# Design review of a minibinder against YtpA

A lone tryptophan marked the binding site on the bacterial protein YtpA, lying in a loop among hydrophobic and acidic side chains. The starting design, a 71-residue minibinder, faced this site with its second and third helices. All structures and binding effects here were computed rather than measured, and may be mistaken.

Target sequence: MSAAADNSIRAQFQPEVDEFIDDLNTFATGSYLQDEDKDLWEEPFDPAVLPDLKKRLEMFLDALDLLGDDPEGDALVKVVAPFYENLEEFNEKHANAVLEPEEKADIETLVFRAAAATGATDEALNELPELE

Starting binder sequence: MEEVIEEFRILKEQLKEVRNEEEFEAVREEVSDFLRYVRDNGYDKDPEVKPLLHELQKARLRAVLRLKRQQ

A model of the two together, with the target as the first chain:
Amino acid sequence: MSAAADNSIRAQFQPEVDEFIDDLNTFATGSYLQDEDKDLWEEPFDPAVLPDLKKRLEMFLDALDLLGDDPEGDALVKVVAPFYENLEEFNEKHANAVLEPEEKADIETLVFRAAAATGATDEALNELPELE
Amino acid sequence: MEEVIEEFRILKEQLKEVRNEEEFEAVREEVSDFLRYVRDNGYDKDPEVKPLLHELQKARLRAVLRLKRQQ
């Protein structure tokens, strides 16, 4: 059905997930730095952890697709809250070095936009938790 | 050392305000010159500098990404 494919949250937001992960890989490896500046660079985290993070983001988007159109706020929270808890556990496992405040803000923006794409009302969206 | 810490802060704020490629290149050259000074004088070995360096290079990446997205 064309409407279901057009409304796929996963397909709409996959490019943003890809870009977010690529940006983290660029940061961790220092590849954006001129050669002369790389001597002082220390990897903040092992970029090999990024496929796991990417999978978690993708699974979240898939979970939103399962909610259908215009979900209630409590249904959104039941998807978002465990996702945030899993991200917090992931980050703690890696010394809180992968997701810094900027990355957490970027994720919250992605989550809000993806949740809005379900057709949920502003009232439902206002129930979303924050990423700690 | 206080002057070094302040220069890290200044350059980080300048990177946050970059609006175009010309401004970025000017700040990038200042950053590179400053980091050479940091290396040449051994400031890079001070534990106070490592988090400042991290934050500066993070601001640098965010500036690069911000300009790319304006395309």

Each variant was made from, and compared with, the incumbent, meaning the best design up to that point. All mutations were in the binder.

## 1. p.Gln57Phe

The mutation p.Gln57Phe, in helix 3, was predicted to strengthen binding greatly. Glutamine had touched target Leu33 and Trp41, with a backbone hydrogen bond to Tyr32. Phenylalanine lacked that bond in this model, but kept the other contacts and reached target Asp37 and Leu40. The ring probably suited this hydrophobic stretch of loop better than a polar amide. The variant became the incumbent.

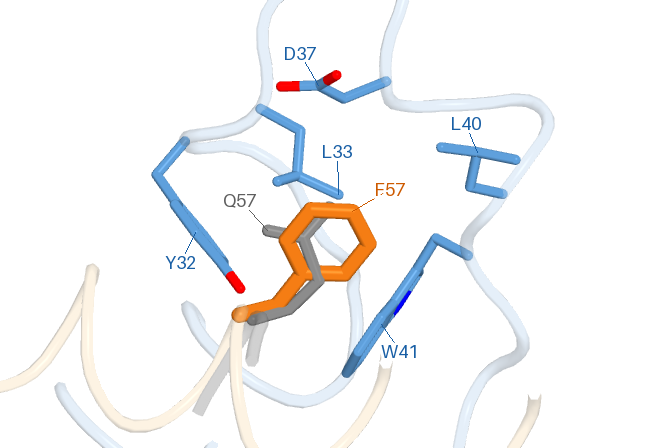
Binder p.Gln57Phe, with the old side chain in gray, the new one in orange, and target Tyr32, Leu33, Asp37, Leu40 and Trp41 in blue. Only one of the repeated predictions is pictured each time, with dashes for its possible hydrogen bonds; the description keeps to bonds found in a majority of the models.

## 2. p.Glu7Arg/p.Leu61Phe

With p.Glu7Arg/p.Leu61Phe, the design was predicted to bind more tightly. Position 7, in helix 1, made no lasting target contact before or after. In helix 3, Phe61 kept leucine's contacts with target Thr26, Phe27 and Tyr32 and added Asp23. Broader coverage of this aromatic patch was a plausible cause, although Arg7 also made the binder more positive against an acidic target. Neither mutation was tested alone, and both were carried forward.

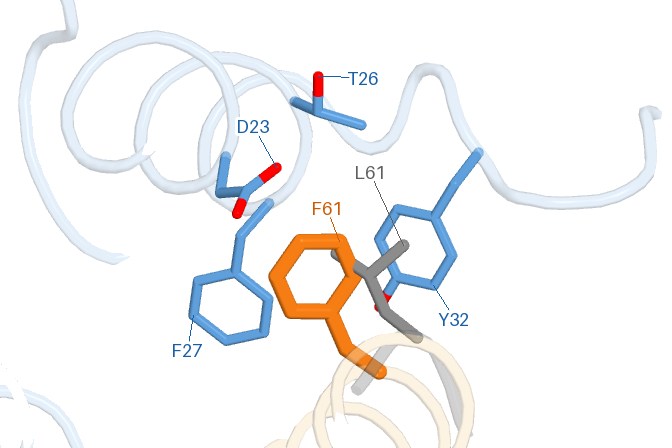
Binder p.Leu61Phe beside target Asp23, Thr26, Phe27 and Tyr32.

## 3. p.Arg39Lys

Predicted binding was essentially unchanged by p.Arg39Lys in helix 2. Arginine had bonded to the backbone of target Glu36 and formed a salt bridge with Asp37. Lysine paired with target Asp39 instead, and both touched Leu40. One acidic partner apparently served as well as another, and the incumbent stayed.

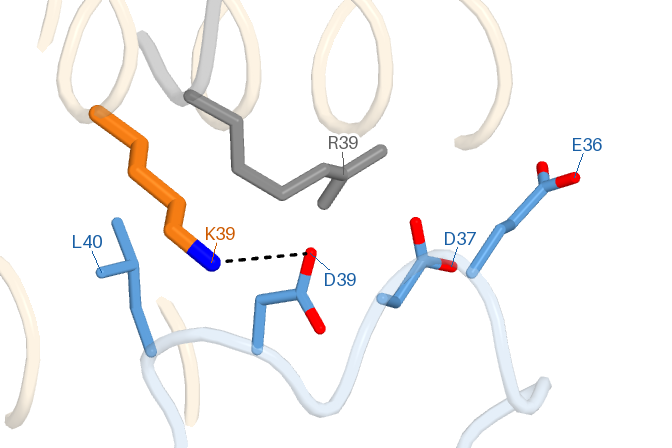
Binder p.Arg39Lys with target Glu36, Asp37, Asp39 and Leu40.

## 4. p.Arg36Glu

The charge reversal p.Arg36Glu, in helix 2, was computed to be neutral. It removed a salt bridge to target Glu36, while binder Arg60 gained one to target Asp37. The lost pairing was presumably either minor or compensated. The mutation was not kept.

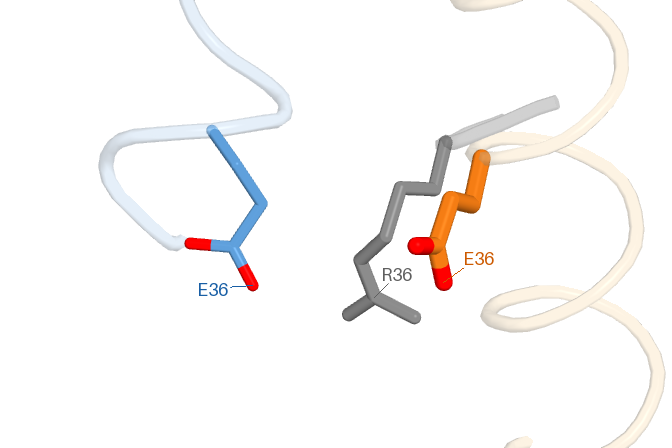
Binder p.Arg36Glu near target Glu36.

## 5. p.Lys58Arg

The helix 3 variant p.Lys58Arg was predicted to bind more weakly. Lysine had lain against target Phe27 and Glu102 while forming salt bridges with Glu100 and Glu103. Arginine still touched Phe27 and paired with all of these glutamates, so its own contacts did not explain the decline. Its bulkier tip may have disturbed neighbors such as binder His54, which lost contact with target Pro44. Lysine was retained.

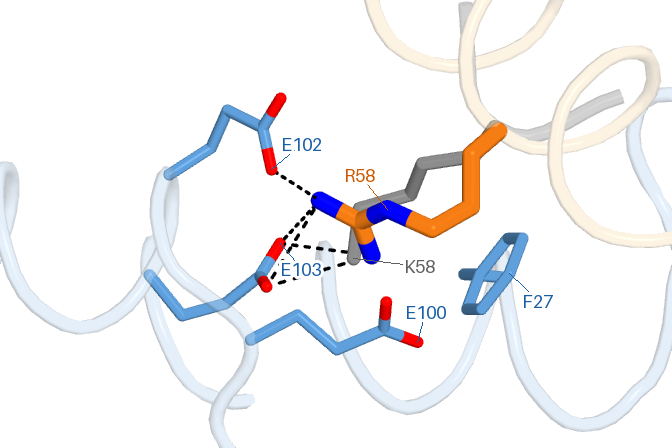
Binder p.Lys58Arg among target Phe27, Glu100, Glu102 and Glu103.

## 6. p.Arg36Lys/p.Lys58Met

Predicted binding was sharply reduced by p.Arg36Lys/p.Lys58Met. Lys36 did not maintain the salt bridge to target Glu36. Met58 touched target Phe27 and Glu100 but could not form salt bridges, and binder Arg62 lost its bridge to target Asp106. Since position 36 had tolerated charge reversal, the missing charge at 58 was the likelier cause, though this variant did not isolate it. Both mutations were dropped.

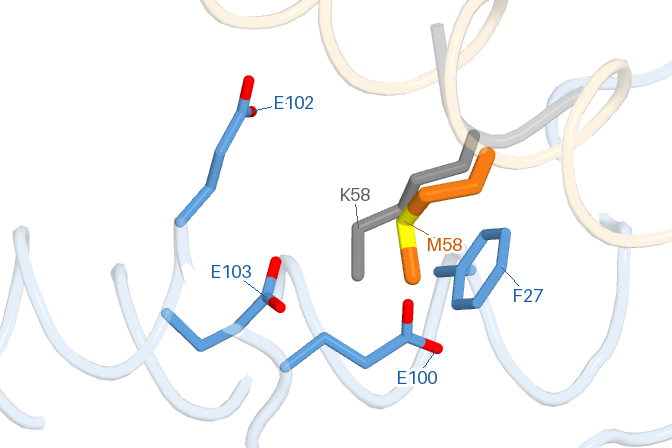
Binder p.Lys58Met with target Phe27, Glu100, Glu102 and Glu103.

## 7. p.Arg36Val

The p.Arg36Val variant was predicted to bind about as tightly as the incumbent. Valine gave up the salt bridge to target Glu36 and found no other partner, while binder Arg60 again paired with target Asp37. Arg36 thus appeared dispensable, but the incumbent stood.

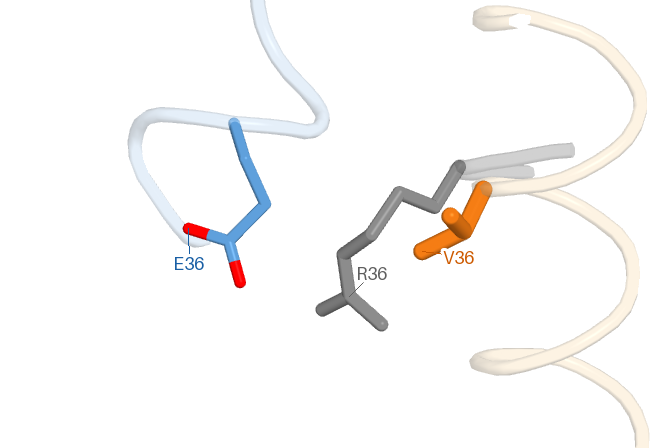
Binder p.Arg36Val near target Glu36.

## 8. p.Lys58Ile

The mutation p.Lys58Ile was computed to be strongly unfavorable. Isoleucine kept only the contact with target Phe27, losing the salt bridges to Glu100 and Glu103. Binder Arg62 and Arg69 also lost their pairing with target Asp106. Together with the methionine and arginine variants, this suggested that the acidic cluster favored both lysine's charge and its slender shape. The variant was discarded.

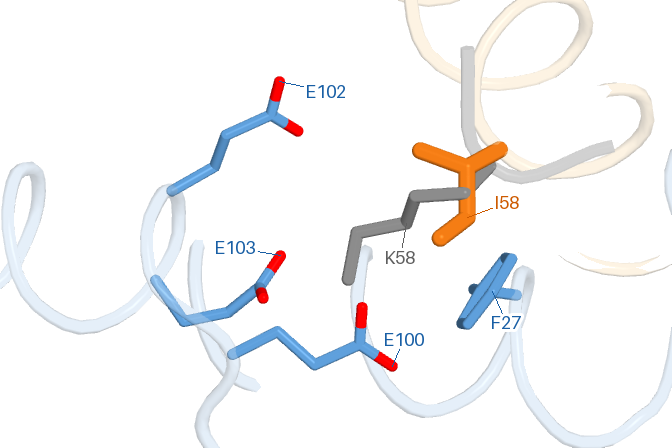
Binder p.Lys58Ile facing target Phe27, Glu100, Glu102 and Glu103.

## 9. p.Phe57Tyr/p.Arg62Lys

The helix 3 pair p.Phe57Tyr/p.Arg62Lys left predicted binding about the same. Tyrosine preserved the ring contacts with target Leu33, Leu40 and Trp41 and added hydrogen bonds to the backbone of Asp37 and Trp41. Lys62 paired with target Glu102 and Glu103, whereas arginine had paired with Glu103 and Asp106. The mutations may each have been neutral or may have offset one another. Neither was adopted.

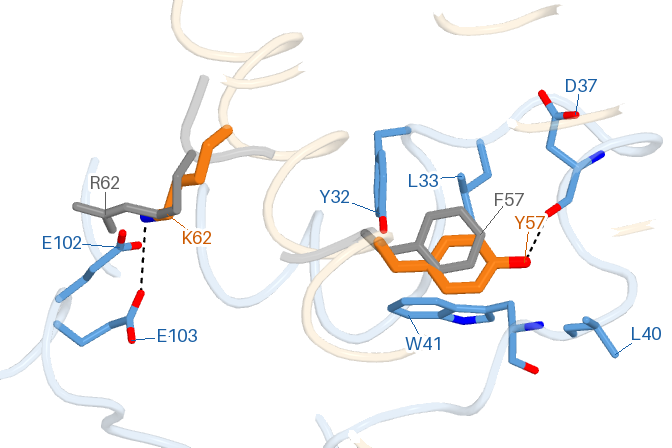
Binder p.Phe57Tyr/p.Arg62Lys with target Tyr32, Leu33, Asp37, Leu40, Trp41, Glu102 and Glu103.

## 10. p.Leu35Gln

Predicted binding was improved by p.Leu35Gln in helix 2. Leucine had rested against target Leu40, whereas glutamine hydrogen-bonded to the backbone of target Asp37. Binder Arg28 gained salt bridges to target Glu36 and Asp37, while binder Arg36 lost its own. The amide may have helped seat helix 2 against this polar edge of the site. This variant became the incumbent.

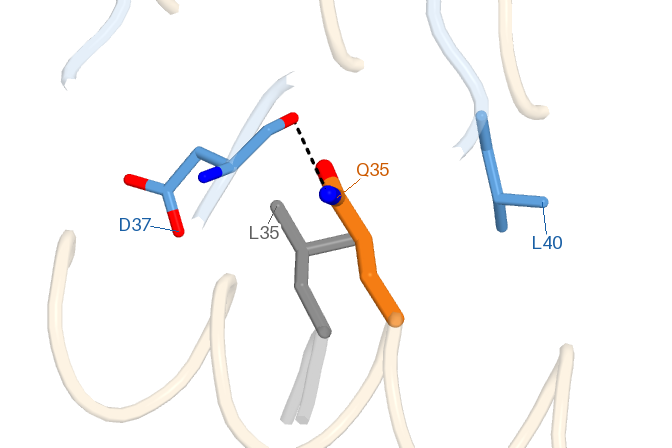
Binder p.Leu35Gln beside target Asp37 and Leu40.

## 11. p.His54Phe/p.Lys68Arg

Together, the helix 3 mutations p.His54Phe/p.Lys68Arg were predicted to weaken binding. Phe54 still touched target Phe27 and Glu100 and reached Pro44, but lost histidine's hydrogen bond to Glu100. Arg68 preserved the salt bridges to target Glu19 and Asp23. Leaving a carboxylate beside a nonpolar ring seemed the likelier cost, although the mutations were not separated. The incumbent remained.

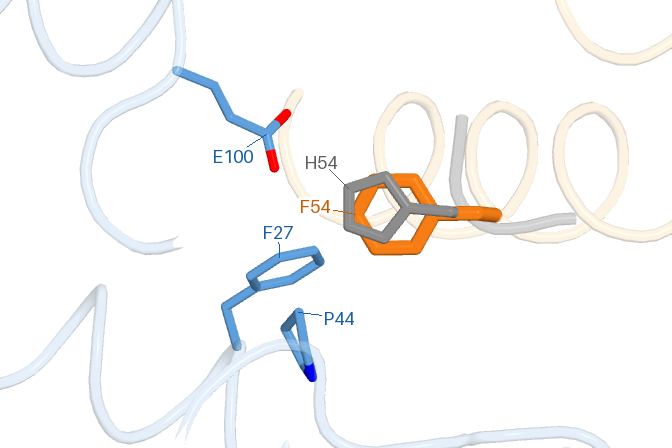
Binder p.His54Phe with target Phe27, Pro44 and Glu100.

## 12. p.Phe57Trp

Enlarging the ring through p.Phe57Trp was computed to be unfavorable. Like the incumbent's phenylalanine, tryptophan touched target Leu33, Leu40 and Trp41 and made a backbone hydrogen bond to Tyr32. However, binder Gln35, Arg39 and Asp44 lost their respective interactions with target Asp37, Asp39 and Leu40. The indole may have crowded the target loop away from these residues. Phenylalanine was retained.

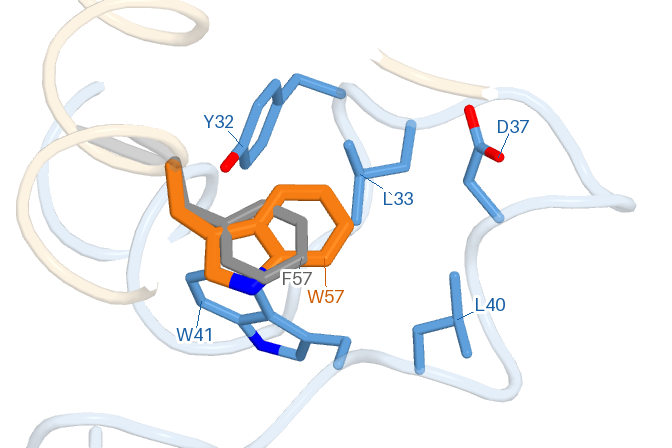
Binder p.Phe57Trp among target Tyr32, Leu33, Asp37, Leu40 and Trp41.

## 13. p.Arg39Lys/p.Arg60Glu

Little change in binding was predicted for p.Arg39Lys/p.Arg60Glu. Lys39 kept arginine's contacts with target Asp39 and Leu40. In helix 3, Glu60 still touched target Tyr32, but lost the hydrogen bond to Gln34 and replaced the salt bridge to Asp37 with a close approach of like charges. The contacts did not explain why this was tolerated. The pair was not carried forward.

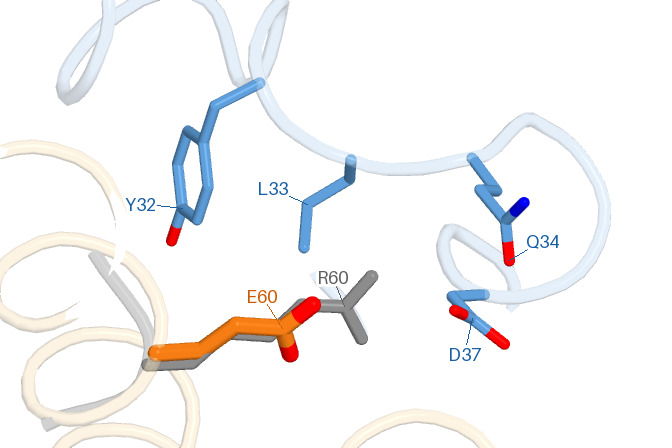
Binder p.Arg60Glu with target Tyr32, Leu33, Gln34 and Asp37.

## 14. p.Asp44Ala

The loop mutation p.Asp44Ala was computed to be neutral. Both side chains touched target Leu40, suggesting that this contact did not need the carboxylate. The incumbent was kept.

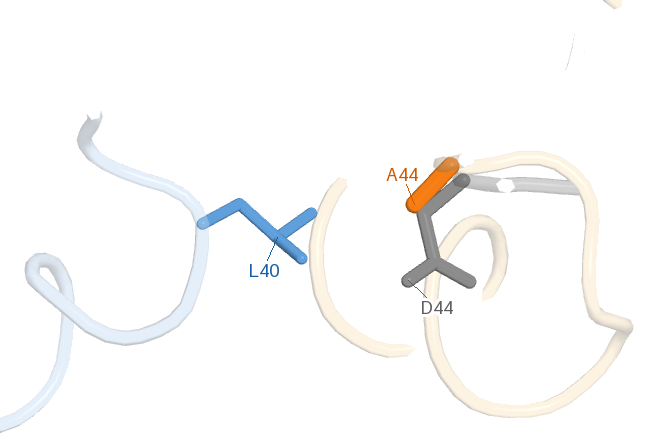
Binder p.Asp44Ala beside target Leu40.

## 15. p.Asp46Asn

Predicted binding held steady with p.Asp46Asn, in the same loop. Neither residue made a persistent target contact, which probably explained the indifference. The mutation was not adopted.

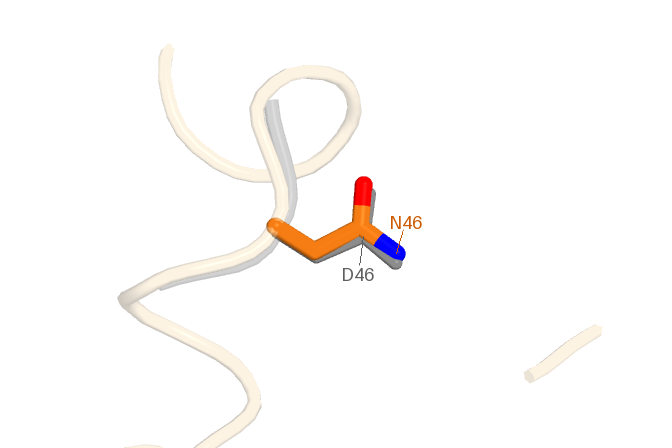
Binder p.Asp46Asn, with no target residue near enough to be drawn.

## 16. p.Arg39Lys

Repeated in the incumbent carrying Gln35, p.Arg39Lys again left predicted binding unchanged. Here arginine already paired with target Asp39 and touched Leu40, and lysine did the same. Either long, basic side chain seemed adequate, and arginine stayed.

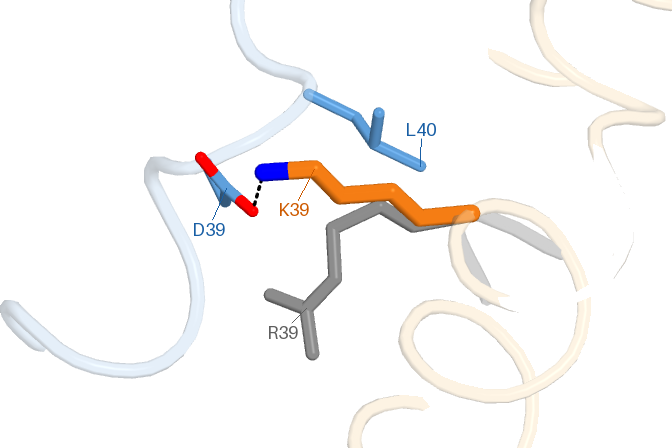
Binder p.Arg39Lys with target Asp39 and Leu40.

## The final design and what the predictions favored

The best design was variant 10, carrying p.Glu7Arg/p.Leu35Gln/p.Gln57Phe/p.Leu61Phe. It was predicted to bind far more tightly than the starting design, and its interface was modelled with confidence.

Final binder sequence: MEEVIERFRILKEQLKEVRNEEEFEAVREEVSDFQRYVRDNGYDKDPEVKPLLHELFKARFRAVLRLKRQQ

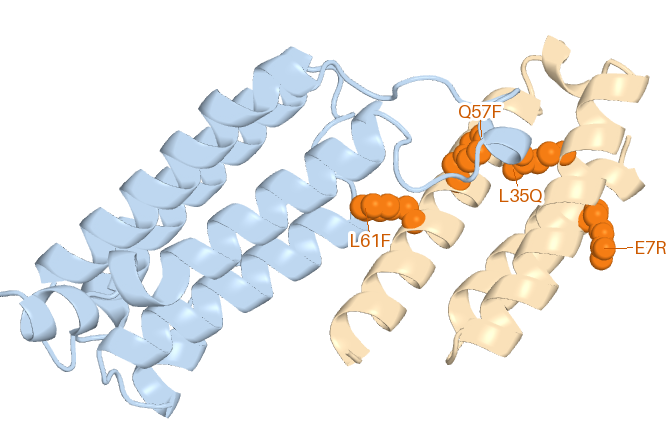
The final complex, with the target in pale blue, the binder in pale orange, and side chains that differ from the start as orange spheres.

The predictions favored an interface centered on helix 3, with aromatic rings flanked by positive charges. The clearest preferences were phenylalanine at binder position 57, against target Leu33, Leu40 and Trp41, and lysine at 58, paired with target Glu100 and Glu103. Phenylalanine at 61, over target Phe27 and Tyr32, and a hydrogen-bonding histidine at 54 were supported only by double mutations. Basic residues at binder positions 62, 68 and 69 met the surrounding acids.

On helix 2, the predictions favored glutamine at 35, bonded to the target backbone, and accepted arginine or lysine at 39. Binder positions 36, 44 and 46 tolerated the single mutations tried. The models argued against tryptophan at 57, arginine at 58 and the combination p.His54Phe/p.Lys68Arg, and most strongly against an uncharged, hydrophobic residue at 58.